# An antibody Fv against a Vibrio GrlR family regulatory protein

The binder covers a patch of β-strands and adjoining loops on its target, a GrlR family regulatory protein from Vibrio. This surface mixes aromatic and aliphatic side chains with polar and charged ones.

Target: MKEGIYQVSFLSSQCICGQGILVIKDGSVNGGDSGFIYSGKLYDRQGKCHVELMVKQWNERAESIFGAIDQFQLTLEANRVGDDHFTATGCIFNWPQARLTIEGQYLAQAA

Starting Fv: VH: QVQLQQSGAELVRPGTSVKVSCKASGYTFTSFLMEWIKQRPGQGLEWIGVIAPRLGITNYNEKFRVKATLTADKSSSTAYMQLSSLTSDDSAVYFCARGKLNYWGQGTLVTVSA VL: DIVMTQAAPSVPVTPGESVSISCRSSKSTDTFFFPPRIFWFLQRPGQSPQVLIYRNSKRFSGVPDRFSGSGSGTAFTLRISRVEAEDVGVYYCMQTWFGLSTFGSGTRLEIK

A model of the two together, with the target as the first chain:
Amino acid sequence: MKEGIYQVSFLSSQCICGQGILVIKDGSVNGGDSGFIYSGKLYDRQGKCHVELMVKQWNERAESIFGAIDQFQLTLEANRVGDDHFTATGCIFNWPQARLTIEGQYLAQAA
Amino acid sequence: QVQLQQSGAELVRPGTSVKVSCKASGYTFTSFLMEWIKQRPGQGLEWIGVIAPRLGITNYNEKFRVKATLTADKSSSTAYMQLSSLTSDDSAVYFCARGKLNYWGQGTLVTVSA
Amino acid sequence: DIVMTQAAPSVPVTPGESVSISCRSSKSTDTFFFPPRIFWFLQRPGQSPQVLIYRNSKRFSGVPDRFSGSGSGTAFTLRISRVEAEDVGVYYCMQTWFGLSTFGSGTRLEIK
Repeated sequence: MKEGIYQVSFLSSQCICGQGILVIKDGSVNGGDSGFIYSGKLYDRQGKCHVELMVKQWNERAESIFGAIDQFQLTLEANRVGDDHFTATGCIFNWPQARLTIEGQYLAQAA
Repeated sequence: QVQLQQSGAELVRPGTSVKVSCKASGYTFTSFLMEWIKQRPGQGLEWIGVIAPRLGITNYNEKFRVKATLTADKSSSTAYMQLSSLTSDDSAVYFCARGKLNYWGQGTLVTVSA
Repeated sequence: DIVMTQAAPSVPVTPGESVSISCRSSKSTDTFFFPPRIFWFLQRPGQSPQVLIYRNSKRFSGVPDRFSGSGSGTAFTLRISRVEAEDVGVYYCMQTWFGLSTFGSGTRLEIK
């Protein structure tokens, strides 16, 4: 996965439910949007990129795609789509039905 | 003000099913998880499972995966729990609780008697 | 699966004294990014449980400051200073991962 700053969209099976910024650098993933912060790690296993991402509410009025939830952990598998785009799909840790997709578009090199 | 109003007590026979309701008011029903908890007489609390009413998705304590079925009706702001193949071990008070567990229903007594 | 154990099924206390209630998790609750995710509840006779402490040590709105939570890893404690008659009931710890929760066995607080 190319290091950098990405614009990201969060999608469920029923809607496009949010947009934010992610920074990928040094095996870490960090970012946020108007309601949530994201922090986590990515690691490579057999050519596949895995992401463990913690999502935490900072704005009490914000809702996730799962409702007004203050924090949750995502387990995701990311795939590159060309040089400047990725998709990541997965679910809330230990909740297989709570699925979502993150789509990312490269914006800039990280400092 | 947030309220969770549960359906009344049930007296049922072994081998049958029962459905407990939990009607929510005072907040946006689809914005919060709804959780279900069991308490046998004189005993502790057991977590049954959770539903996200917006998407209708559920998760369960493995002990209850076959026993309990959680559903939600967005149009009536009501969550439901169905218990199947009832035995005397299912006799308990059942609570619904809104996510973050700061609002609880009053409990519904289910008595399974031959 | 995580098991939450409250070793003392009951604890007697004299009003005005302090008491501690212990809870142990079968697995560590600490993570790199988050504090331990332990809740404490009080259930008075004939009532629904009420939350006292969330995220290990934070008091819920309206809970007196004589209630405090502490601990990390696998061992957690609820401390009640200057116990009052209205504090009698059963105290439960609970560990939660969002969407999956486990209660402790409960500890009854009794006035001597």

Structures and binding outcomes here are all computed, and none is measured in the lab. Numbering is sequential along each chain, and residues without a heavy-chain or light-chain label belong to the target. Each design is compared with the baseline, the best design so far.

## CDR-H2 and CDR-L1

Here is what heavy-chain I57->S does: it lowers predicted affinity. In CDR-H2, isoleucine rests against F66, W95, Q97 and A98. Serine adds a hydrogen bond to the Q97 backbone but loses F66, suggesting that the bond does not repay the lost nonpolar surface.

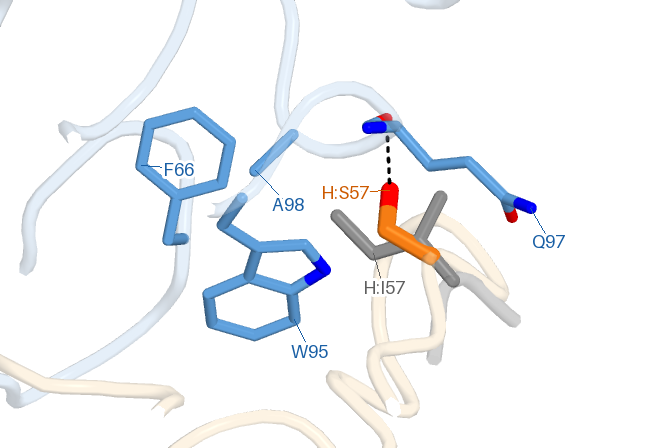
Heavy-chain I57->S near F66, W95, Q97 and A98, with the old side chain gray, the new one orange and target residues blue. Here and below, any dashes link polar atoms that lie close in one sampled model; some don't hold up in repeat predictions, and the text doesn't count them.

Light-chain P35->D gives a predicted affinity gain and joins the baseline. The CDR-L1 proline has no lasting contact, whereas aspartate forms a salt bridge with K56 and, through its backbone, a hydrogen bond to Q71. Charge pairing plausibly helps, though the pose also shifts, bringing heavy-chain K100 into a salt bridge with D70.

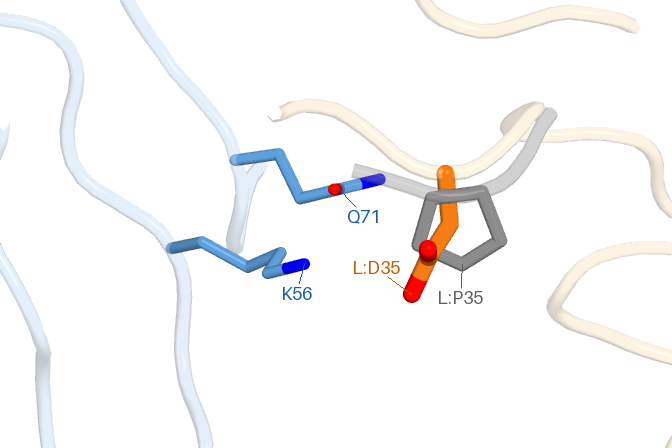
Light-chain P35->D near K56 and Q71, with the old binder laid onto the new pose.

## CDR-H2 and CDR-L3

With heavy-chain L55->I, heavy-chain T58->L and light-chain F98->I, predicted affinity appears lower than the baseline's. Heavy-chain position 55 trades S13 for F66, while heavy-chain position 58 keeps its backbone hydrogen bonds. In CDR-L3, light-chain position 98 moves from F93 and N94 to Q73 and I92. Heavy-chain K100 also loses its salt bridge, and no single mutation can be blamed.

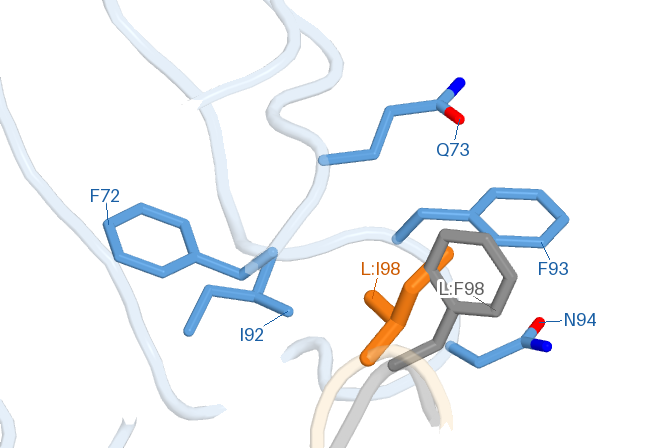
Light-chain F98->I among F72, Q73, I92, F93 and N94.

Heavy-chain I57->V is expected to leave binding about as it is. Valine keeps W95 and Q97 and adds A98. Unlike serine, it preserves a branched nonpolar surface, which may be what this site needs. The baseline retains isoleucine.

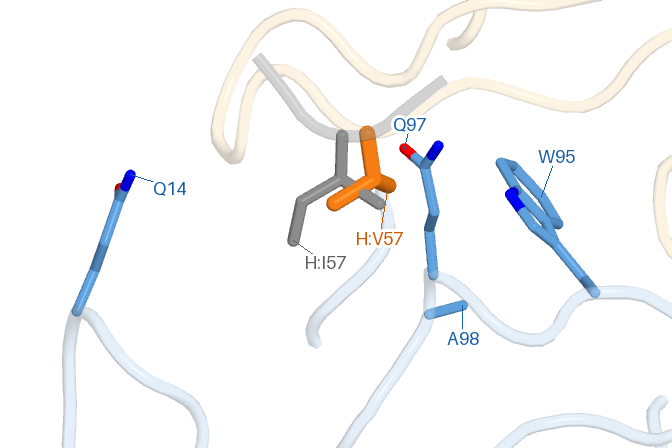
Heavy-chain I57->V near Q14, W95, Q97 and A98.

Heavy-chain R54->K leaves modelled binding essentially unchanged and is not kept. Arginine lies against Q14, while lysine instead pairs with E63. The exchange seems even, so a new salt bridge need not be a net gain.

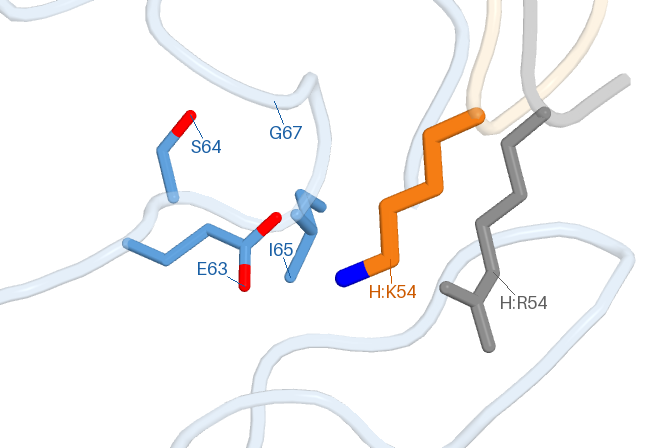
Heavy-chain R54->K near E63, S64, I65 and G67, with the old binder laid onto the new pose.

## The M54 strand and the target's loops

Light-chain F32->P leaves the predicted hold about as it was and is not adopted. This CDR-L1 ring touches M54, whereas proline finds no regular partner, so that contact looks dispensable.

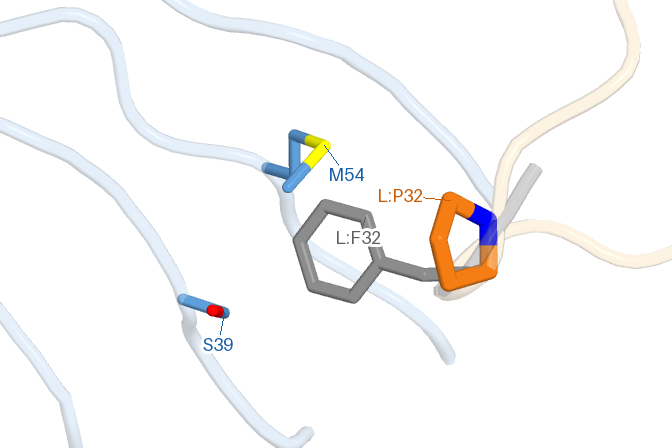
Light-chain F32->P near S39 and M54.

Here is what heavy-chain F32->N, heavy-chain N59->W and light-chain F34->M do together: they sharply lower predicted affinity. In the baseline, heavy-chain F32 lies along E63, S64 and I65. Heavy-chain N59 hydrogen-bonds to the N94 backbone and touches W95, and light-chain F34 covers M54, Q71 and F72. The mutant cannot be placed reliably, so its contacts are unknown, and any of the mutations could be responsible.

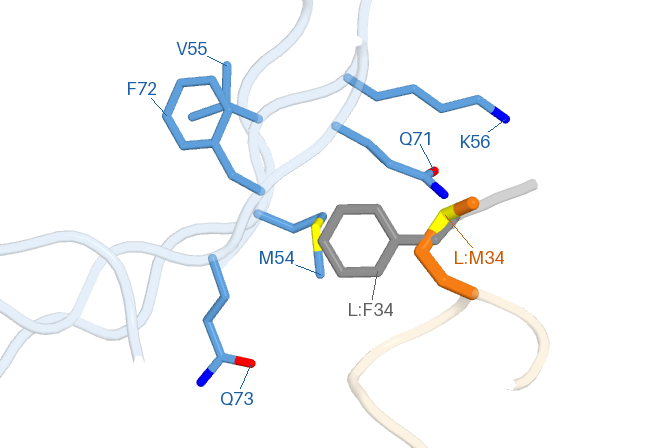
Light-chain F34->M near M54, K56, Q71 and F72.

Heavy-chain L55->E with heavy-chain G99->S gives a predicted affinity gain, and both enter the baseline. Where leucine touches S13 and Q14, glutamate hydrogen-bonds to S12 and rests against Q14 and F66. Its carboxylate plausibly suits this polar edge. Heavy-chain T58 gains a hydrogen bond to Q97. The new CDR-H3 serine only grazes A68, but its contribution cannot be separated out.

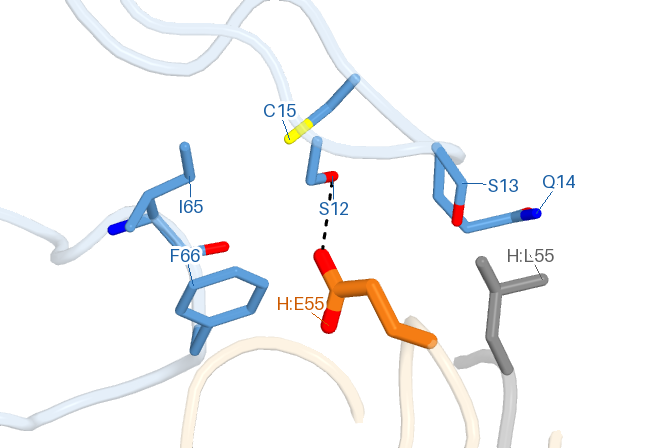
Heavy-chain L55->E near S12, S13, Q14 and F66.

## Around F93 and W95

With heavy-chain L33->N, light-chain F98->N and light-chain S101->P, computed affinity appears far below the baseline's. The asparagines replace a leucine touching I69 and W95 and a ring touching Q71, F72, Q73 and F93. Light-chain S101 has no stable contact, though proline could reshape its loop. With no trustworthy pose, the cause stays open.

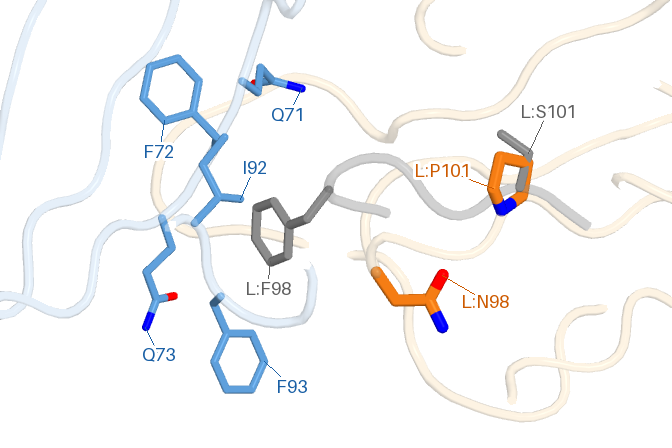
Light-chain F98->N and S101->P near F72, Q73 and F93, laid onto the earlier design's pose.

Heavy-chain L33->F is expected to weaken binding greatly. The CDR-H1 ring keeps I69 and W95 and adds F66 and G67, but heavy-chain E55 loses its S12 hydrogen bond and its contacts with Q14 and F66. The added bulk may disturb the neighbouring loop's fit.

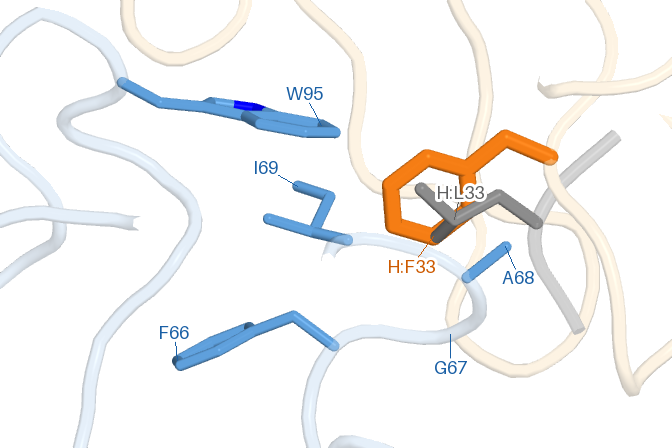
Heavy-chain L33->F among F66, G67, I69 and W95.

Heavy-chain V50->W severely weakens modelled binding. This CDR-H2 valine sits against W95, and the mutant has no dependable placement. Probably there is too little room for a second indole beside the target's own.

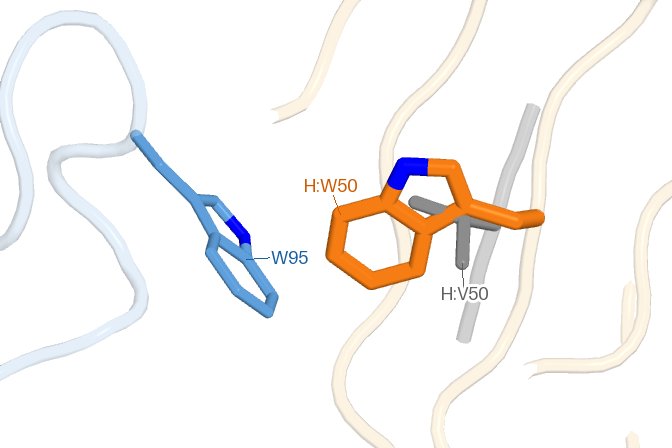
Heavy-chain V50->W beside W95.

## The light chain along Q71 to Q73

Light-chain F32->H, R37->G and F98->L leave the predicted hold looser. Histidine loses M54, glycine loses a faint contact with Q71, and leucine retains only F72 among the ring's partners. Light-chain F33 also loses Y38. Thinner packing is a likely cause, though each mutation's share is unknown.

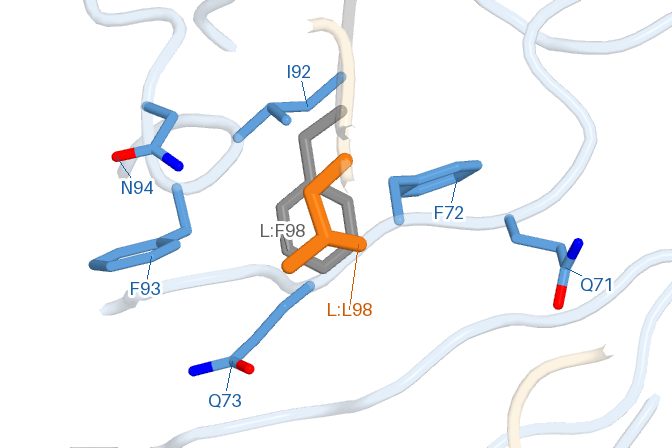
Light-chain F98->L near Q71, F72, Q73 and F93.

Here is what light-chain R37->D, F60->H and F98->N do: they raise predicted affinity, and all join the baseline. Asparagine hydrogen-bonds to both the backbone and side chain of Q73 while touching I92 and F93, plausibly making up for the lost ring. Histidine, in CDR-L2, has no persistent contact, like its predecessor. Aspartate sits near the like-charged D70, which does not explain a gain. The credit belongs to the set, especially since light-chain F98->N also appears in a much poorer design.

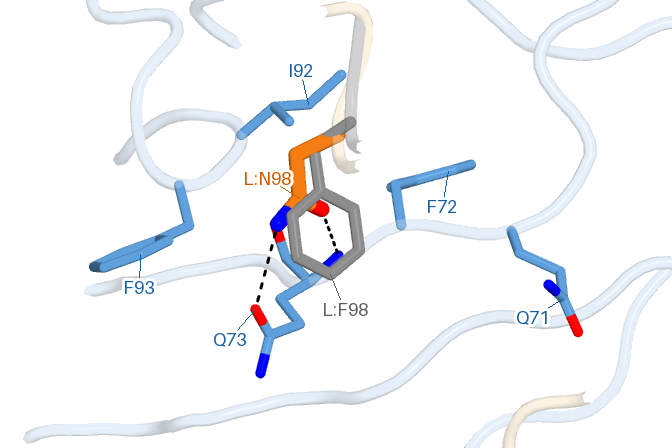
Light-chain F98->N near F72, Q73, I92 and F93.

## The rim near Q97, M54 and Q73

Heavy-chain G56->S gives roughly equal predicted affinity and is not kept. Both residues merely brush Q97 from CDR-H2, so the added hydroxyl seems to have little to do.

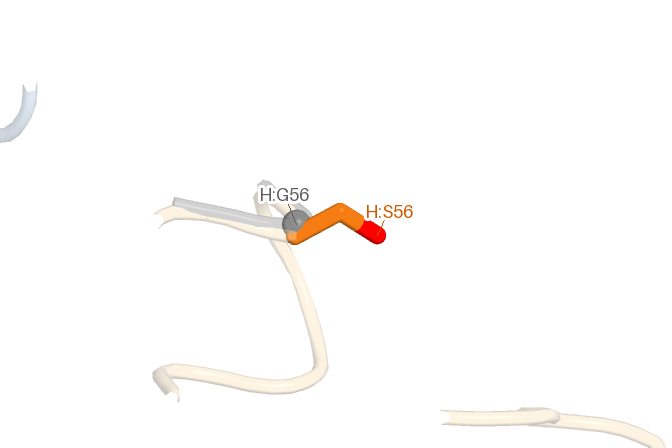
Heavy-chain G56->S, with no target residue close enough to draw.

With light-chain T31->H and W97->M, predicted affinity appears about the same, so the baseline stands. Histidine gains a glancing contact with M54, methionine gives up tryptophan's contact with Q73, and light-chain N98 loses a hydrogen bond to Q73. These changes may be minor or may offset one another.

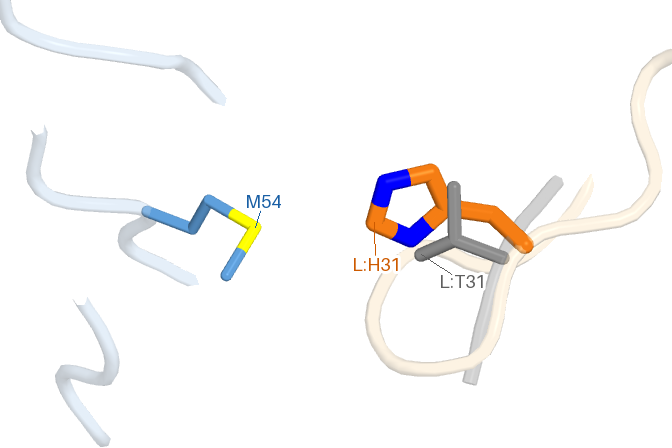
Light-chain T31->H near M54.

## The whole interface

The best design carries heavy-chain L55->E and G99->S with light-chain P35->D, R37->D, F60->H and F98->N. It is predicted to bind far better than the starting Fv, through a confidently modelled interface.

Final Fv: VH: QVQLQQSGAELVRPGTSVKVSCKASGYTFTSFLMEWIKQRPGQGLEWIGVIAPREGITNYNEKFRVKATLTADKSSSTAYMQLSSLTSDDSAVYFCARSKLNYWGQGTLVTVSA VL: DIVMTQAAPSVPVTPGESVSISCRSSKSTDTFFFDPDIFWFLQRPGQSPQVLIYRNSKRHSGVPDRFSGSGSGTAFTLRISRVEAEDVGVYYCMQTWNGLSTFGSGTRLEIK

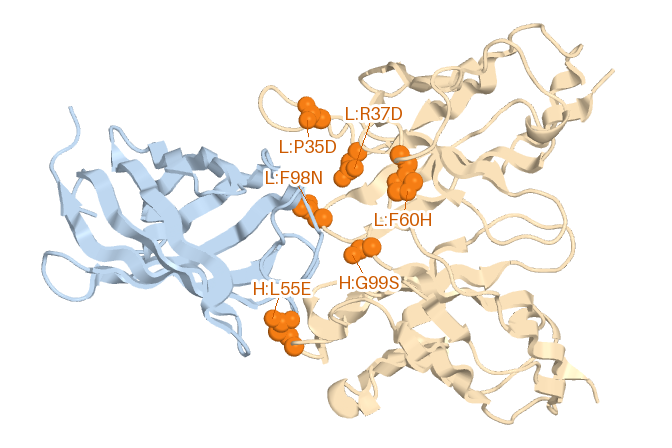
The final complex, with the target pale blue, the binder pale orange and mutated side chains as orange spheres.

Around W95 and F66, the predictions favor moderately sized aliphatic side chains: heavy-chain L33, heavy-chain V50, and isoleucine or valine at heavy-chain position 57. Beside these, heavy-chain T58 and N59 supply hydrogen bonds, while light-chain F33 and F34 cover the strands around M54.

Elsewhere they favor matched polar partners, most clearly light-chain D35 opposite K56, with heavy-chain K100 and light-chain R55 facing D70. Heavy-chain E55 at S12 and light-chain N98 at Q73 fit this pattern, though each is supported only in combination. The predictions argue against large aromatics at heavy-chain positions 33 and 50, and against serine at heavy-chain position 57.